Engineer: What are the target and the starting design, and how do they sit together?

The target is a MaoC-like domain-containing protein from Cupriavidus necator: MGESLWLPGAGPAGLARLPGDAAQAPEAGDASLYGLYPGQEARATRAFTQPDLDEYITLTGDANPYHTDPAFARARGFGGAVVPLPLLAGMFSDLLGTRLPGRGTGWMKQSLRLASAARLDEPLTACVRILRLRAGKDLVNLASVVTGADGRVVVQGESLVLVRNLADRGDCRAA

The starting design is a 75-residue minibinder: SLREFFLAFVRILQAASDAFFSKRPKEVEDDFETFDIGDGFVIRLDSRIVVDGDDDDDDDDGAVVDITFSLKKRR

Predicted starting complex, target first:
Amino acid sequence: MGESLWLPGAGPAGLARLPGDAAQAPEAGDASLYGLYPGQEARATRAFTQPDLDEYITLTGDANPYHTDPAFARARGFGGAVVPLPLLAGMFSDLLGTRLPGRGTGWMKQSLRLASAARLDEPLTACVRILRLRAGKDLVNLASVVTGADGRVVVQGESLVLVRNLADRGDCRAA
Amino acid sequence: SLREFFLAFVRILQAASDAFFSKRPKEVEDDFETFDIGDGFVIRLDSRIVVDGDDDDDDDDGAVVDITFSLKKRR
């Protein structure tokens, strides 16, 4: 039962506890970062399936038995094949680059602390939430967390991103 | 290339994951690598993996990985 590097606040939603900023949205020209503000968040839920894992293994050559051999994972106390960390990190990349802040976002830093294993076919929820902006530097810090179906933290960390050429969010199809 | 960059990123995360699941002794791994991605741009990928198990205890201490991406215009 470890403490995560970052946890949502203790309140009911766990995500809306940024003091002072909740009462005042930044003015457009004043914040100067595309209308972004602390407490803003995006999330996505999905499960990774055996076909997803097979494609990952084929692409990367990752033959780690935690991902490829459910019996191996069970023998070590997990409930079955473990979802690879790169797939979990991909959930953050997707959110950051298509949703919040959106297309044009540059991924500058990412910290990750693994807290538990995620299983195949388990619904996993990734959430990124703006913690702080440095408008004069075009930088945004976001909390990044993946939780399992029961709400346990699977991986958590912080993203630092550059928002210099953010596209309109309604027009985010990749070319 | 972006492909080489992607695979290096995957390998860093694989290493952190392996350290977490294998519960290896406390260690720190720092590294960096650069990738030419075309049009005069280079990505520098810095990584630090810390396996923070207290001594030989088999506690639930995890692995922490820090990754920095630096995009630069080659001169």

Analyst: All structures and binding effects here are computed, not measured. The binder's third strand pairs backbone to backbone with the target strand running from Met108 to Leu114. Along the binder's first helix, Val10 and Leu13 rest against target Pro86, Gln14 hydrogen-bonds to target Tyr56 and Asp62, and Phe21 sits among target Tyr66, Phe78, Val82 and Ala117.

Engineer: Is binding lost with the binder substitutions Phe6 to Val and Val65 to Ile?

Analyst: Yes, predicted binding declines. Phe6 leans on target Leu59, a contact the smaller valine gives up. Ile65 keeps the backbone pairing and packing with target Leu112, and binder Asp60 gains a backbone hydrogen bond to target Arg113. The lost packing is the likelier cause, though neither substitution is isolated.

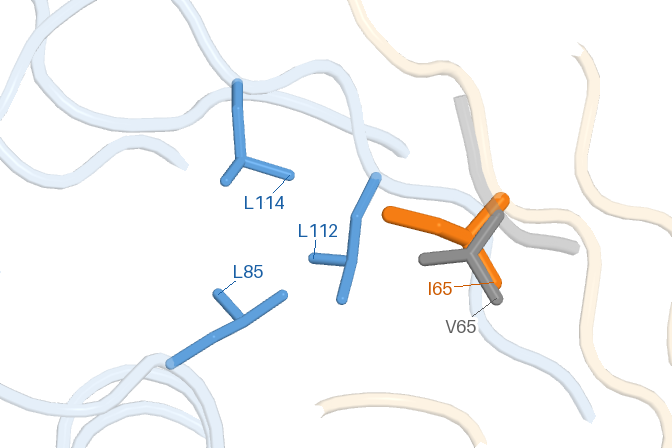
Binder Val65 to Ile, with the old side chain gray, the new one orange, and target Leu85, Leu112 and Leu114 blue. Dashes in these pictures mark polar contacts in a single prediction; the text counts only contacts that most of the models share.

Engineer: Where does the variant with Phe9 to Ala, Gln14 to Tyr and Val65 to Ile stand relative to the parent sequence?

Analyst: Far behind in the predictions, with no reliable bound arrangement. In the parent sequence, Phe9 touches target Trp107 and Gln14 bonds to target Tyr56 and Asp62. A bulky tyrosine may not fit that polar site, but its effect can't be separated from the others.

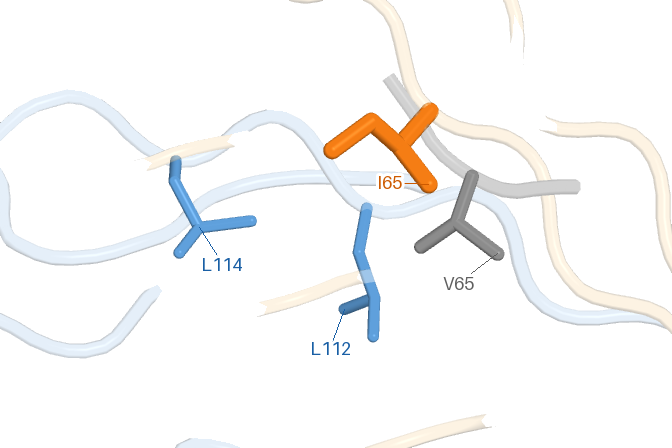
Binder Val65 to Ile near target Leu112 and Leu114, overlaid on the parent's pose.

Engineer: Would Leu7 to Glu and Phe21 to Arg change how the design binds?

Analyst: Yes, it is expected to bind much more weakly, and its placement becomes uncertain. Leu7 lies against target Thr60, and Phe21 occupies the hydrophobic patch around target Phe78. Both become charged, and burying a charge probably costs more than these surfaces repay.

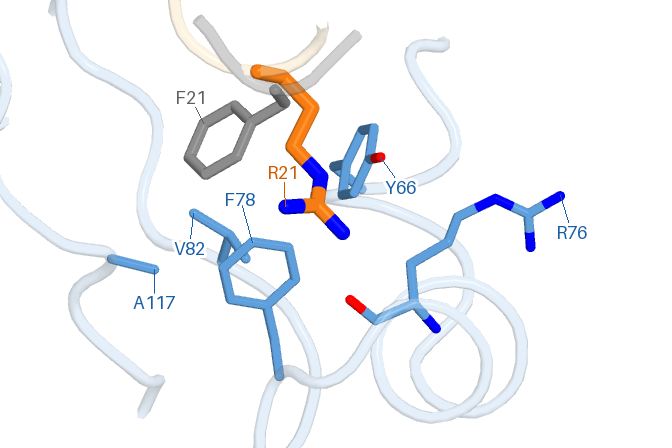
Binder Phe21 to Arg near target Tyr66, Arg76, Phe78 and Val82, overlaid on the parent's pose.

Engineer: Is binding lost with Phe9 to Val and Ser17 to Ala?

Analyst: No, predicted binding is preserved. Val9 lets go of target Trp107, while Ala17 settles against target Leu85, which serine only grazes. Either the ring at position 9 is dispensable or the changes offset each other. The parent sequence stays as it is.

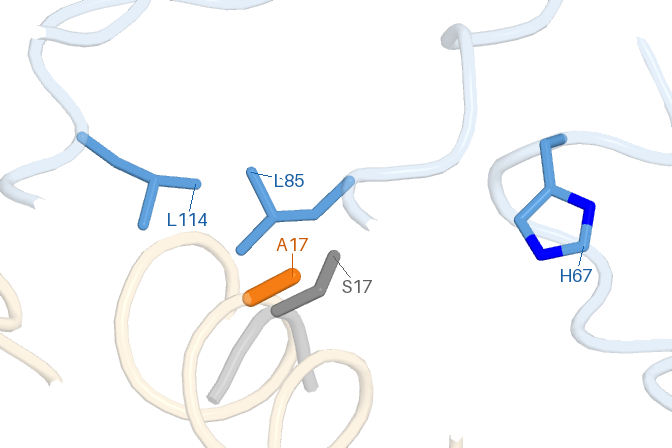
Binder Ser17 to Ala beside target His67, Leu85 and Leu114.

Engineer: Where do Val64 to Tyr and Val65 to Leu leave the design?

Analyst: About level with the parent sequence, as modelled, and neither is kept. Position 64 trades target Arg113 for Ser111, and Leu65 holds target Leu112 as valine does. Binder Gln14 adds contacts with target His67 and Pro86, without evident benefit. Strand pairing uses the backbone, which may explain the tolerance.

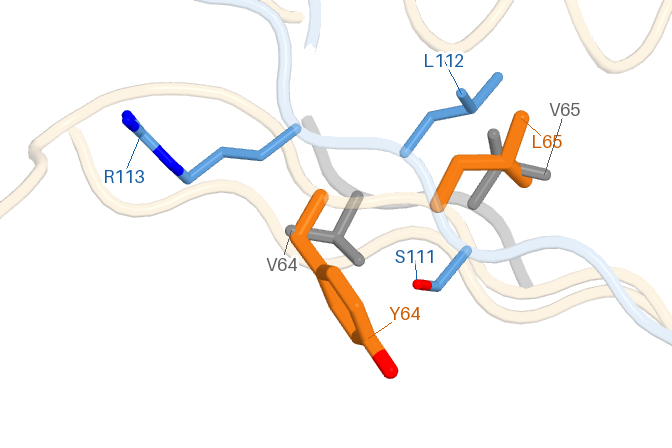
Binder Val64 to Tyr and Val65 to Leu beside target Ser111, Leu112 and Arg113.

Engineer: Would Leu7 to Tyr and Ala63 to Ser make any difference?

Analyst: Yes, computed binding is weaker. Tyr7 still meets target Thr60, but Ser63 loses the backbone pairing with target Leu114. The binder shifts and, despite some new packing, loses the hydrogen bonds from Val65 to target Leu112 and from Gln14 to target Tyr56, along with Phe9's contact. Either substitution could cause the shift.

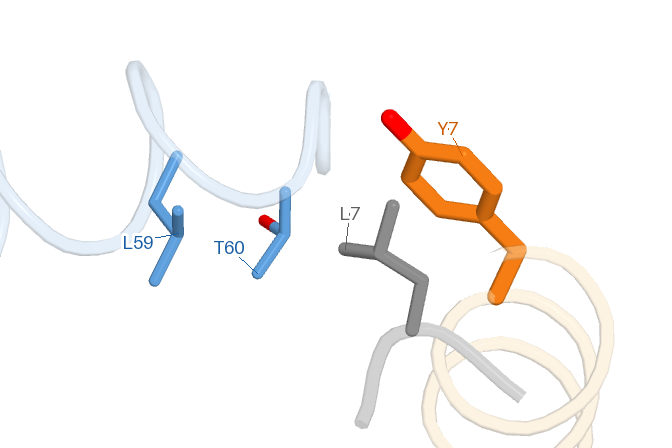
Binder Leu7 to Tyr beside target Leu59 and Thr60.

Engineer: Is binding lost with Phe6 to Trp and Ala63 to Glu?

Analyst: Yes, predicted binding falls sharply, leaving no dependable pose. Tryptophan enlarges the ring that meets target Leu59, and glutamate adds bulk and charge where alanine pairs with target Leu114. The contacts don't reveal which matters more.

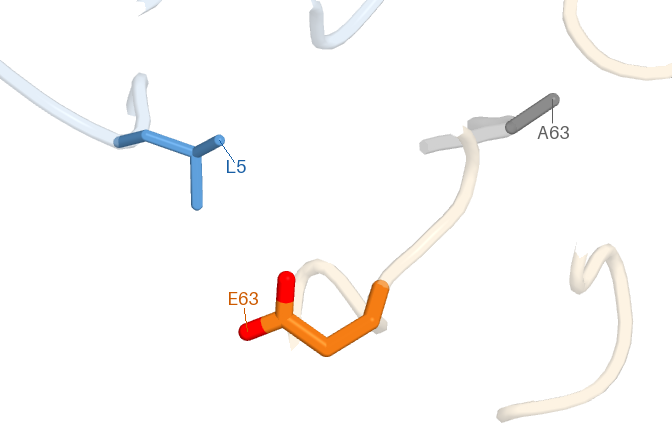
Binder Ala63 to Glu near target Leu5, overlaid on the parent's pose.

Engineer: Where does the variant with Ser17 to Asp and Phe21 to Leu stand?

Analyst: Ahead in predicted binding, so it becomes the parent sequence. Where serine hardly reaches the target, Asp17 hydrogen-bonds to target His67 and the backbone of Leu85, and also packs against that leucine. Binder Asp18 gains a bond to target Asn64. Leu21 gives up target Ala117 but keeps Tyr66, Phe78 and Val82. A carboxylate is a good hydrogen-bond acceptor, so the new polar network plausibly drives the gain, though leucine may contribute.

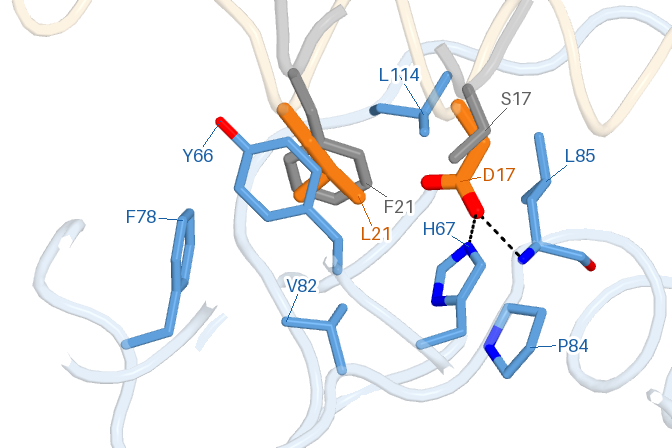
Binder Ser17 to Asp and Phe21 to Leu among target Tyr66, His67, Phe78, Val82 and Leu85.

Engineer: Would Arg11 to Tyr and Gln14 to Asn make it bind any differently?

Analyst: Yes, more weakly, by prediction. Arg11 has no stable contact, and Tyr11 only brushes target Thr60. Asn14 keeps the hydrogen bonds to target Tyr56 and Asp62 but no longer packs against Asp62, suggesting that glutamine's extra length is useful.

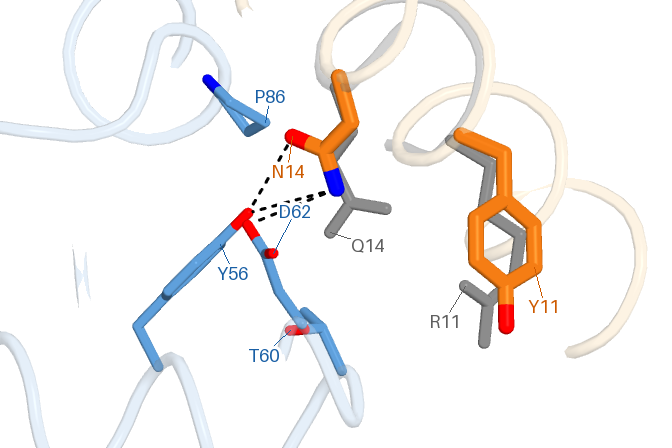
Binder Arg11 to Tyr and Gln14 to Asn near target Tyr56, Thr60 and Asp62.

Engineer: Is binding lost with Asp18 to Glu and Phe69 to Glu?

Analyst: Yes, modelled binding drops steeply, and the binder can't be placed with confidence. Phe69 lies against target Trp107 and Met108, nonpolar neighbours that probably suit a carboxylate poorly. Lengthening Asp18 could also disturb its bond to target Asn64.

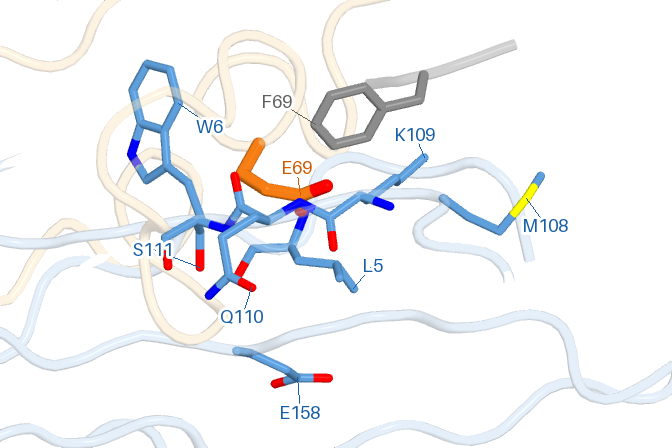
Binder Phe69 to Glu near target Trp6, Met108, Gln110 and Glu158, overlaid on the parent's pose.

Engineer: How does the variant with Phe20 to Ile and Ile67 to Ser compare with the parent sequence?

Analyst: It is predicted to fall far behind, without a trustworthy pose. Phe20 covers target Leu114, Ala115 and Ser116, and a branched isoleucine may not replace that flat ring. Ile67 pairs with target Gln110 through its backbone. Serine could too, but it favors strands less and might loosen the binder's fold.

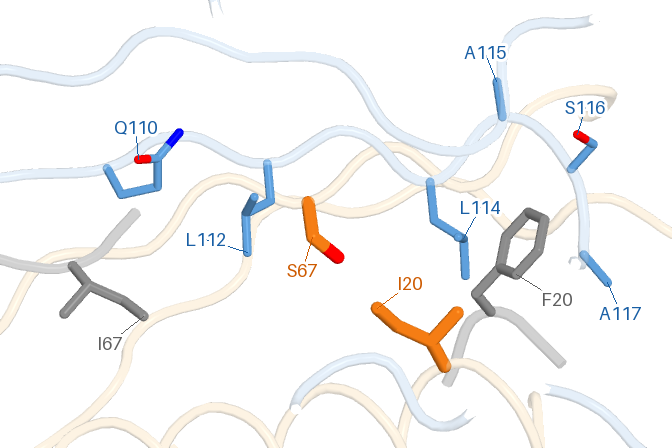
Binder Phe20 to Ile and Ile67 to Ser near target Gln110, Leu112, Leu114, Ala115 and Ser116.

Engineer: Would Leu7 to Met, Phe20 to Tyr and Glu33 to Gln alter binding?

Analyst: Yes, predicted binding is stronger, and all three enter the parent sequence. Tyr20 retains the ring's packing and adds hydrogen bonds to the backbone of target Ala115 and Ser116, presumably through its hydroxyl. Flexible Met7 rests on target Thr60, which Leu7 only skims in the preceding parent. Position 33 has no lasting target contact either way, so the helix substitutions are the likelier contributors.

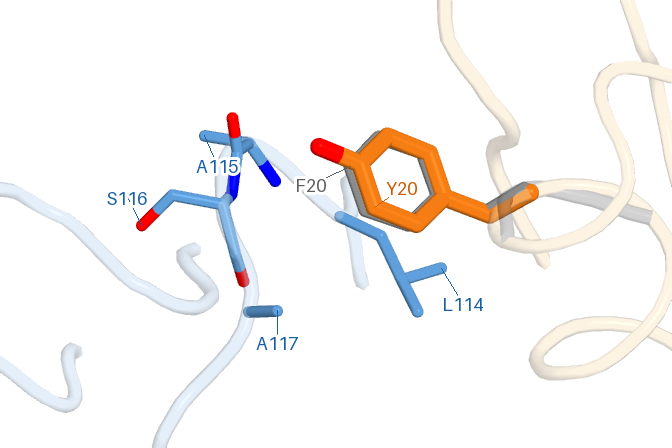
Binder Phe20 to Tyr beside target Leu114, Ala115 and Ser116.

Engineer: Is binding lost with Phe9 to Leu and Leu21 to Gln?

Analyst: Yes, a large decline is predicted. Gln21 still touches target Tyr66 but loses the backbone hydrogen bond to it and the packing with Phe78 and Val82. Leu9 leaves target Trp107, and binder Thr68 leaves target Lys109. Since the earlier Val9 variant holds level without the Trp107 contact, a polar amide in the hydrophobic patch is the stronger suspect.

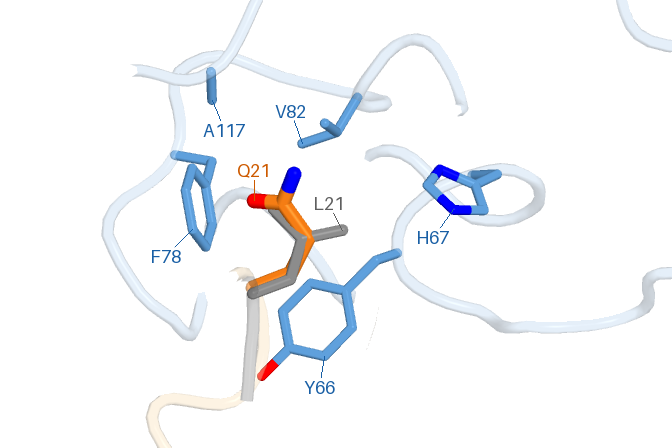
Binder Leu21 to Gln among target Tyr66, Phe78 and Val82.

Engineer: Where do Val10 to Ser, Gln14 to Glu and Phe69 to Val put the design?

Analyst: Behind the parent sequence in computed binding. Ser10 scarcely reaches target Thr60 and Pro86, where valine packs. Glu14 loses the bond to target Tyr56 and brings a negative charge close to target Asp62. Val69 keeps its backbone pairing but loses the packing with target Trp107 and Met108. Each could contribute.

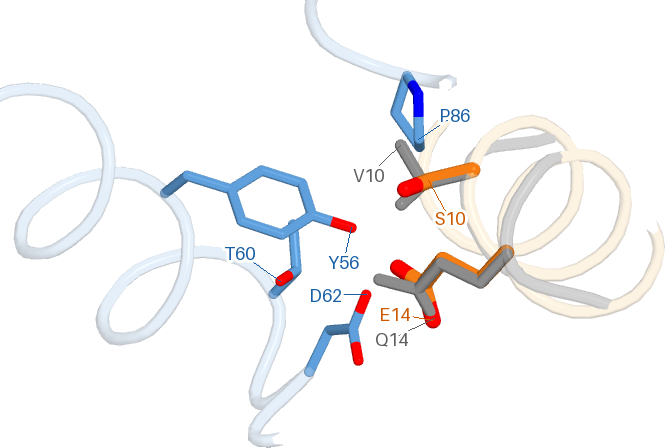
Binder Val10 to Ser and Gln14 to Glu near target Tyr56, Thr60, Asp62 and Pro86.

Engineer: Would Tyr20 to Phe, Leu21 to Phe and Asp60 to Asn change binding?

Analyst: Yes, it is expected to weaken. Phe20 loses the bonds to the backbone of target Ala115 and Ser116. Phe21 regains target Ala117 but lacks the backbone bond to Tyr66, and Asn60 loses aspartate's backbone bond to target Arg113. With packing largely intact, the missing hydrogen bonds are a plausible cause.

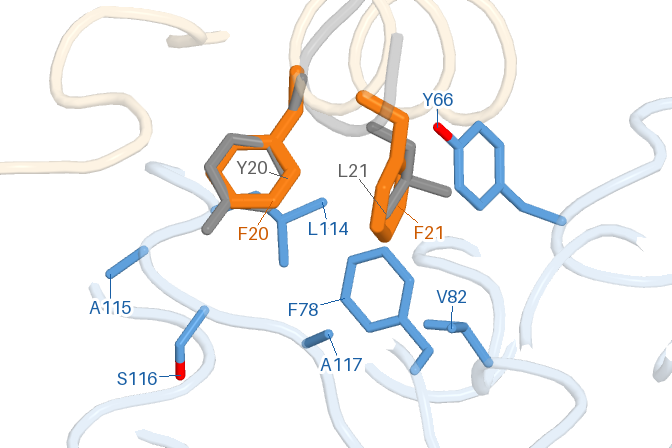
Binder Tyr20 to Phe and Leu21 to Phe near target Tyr66, Phe78, Ala115, Ser116 and Ala117.

Engineer: Is binding lost with Gly62 to Val and Ile67 to Leu?

Analyst: No, predicted binding is essentially unchanged, and neither is carried forward. Gly62 grazes target Leu114, whereas Val62 lies against target Arg113, to no clear advantage. Leu67 keeps the backbone pairing with target Gln110, suggesting that a similar hydrophobic side chain suffices.

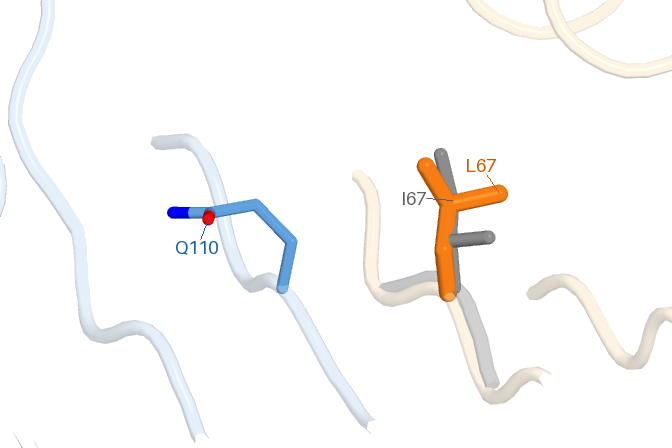
Binder Ile67 to Leu beside target Gln110.

Engineer: Which design is best overall?

Analyst: The one carrying Leu7 to Met, Ser17 to Asp, Phe20 to Tyr, Phe21 to Leu and Glu33 to Gln. It is predicted to bind far better than the start, with a confidently modelled interface.

Its sequence is: SLREFFMAFVRILQAADDAYLSKRPKEVEDDFQTFDIGDGFVIRLDSRIVVDGDDDDDDDDGAVVDITFSLKKRR

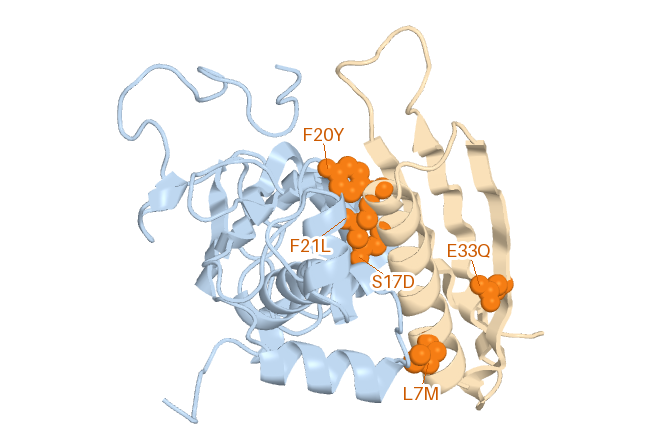
The final complex, with the target pale blue, the binder pale orange, and side chains that differ from the start as orange spheres.

Engineer: What does this target want from a binder?

Analyst: The predictions favor a strand whose positions 63, 65, 67 and 69 pair with target Leu114, Leu112, Gln110 and Met108. That means alanine at 63, aliphatic side chains at 65 and 67, and phenylalanine at 69, which also packs against target Trp107.

On the helix, they favor nonpolar Met7, Val10 and Leu13 along target Thr60, Pro86 and Leu85, and a hydrophobic residue such as Leu21 against target Tyr66, Phe78 and Val82. The polar contacts come from Gln14 to target Tyr56, Asp17 to target His67 and the Leu85 backbone, Asp18 to target Asn64, and Tyr20 to the backbone of target Ala115 and Ser116.

They disfavor charge at binder positions 7, 63 and 69, polar residues at 10, 21 and 67, replacing Gln14, and removing the ring or hydroxyl at 20. Because the substitutions come in combinations, each of these preferences remains an inference.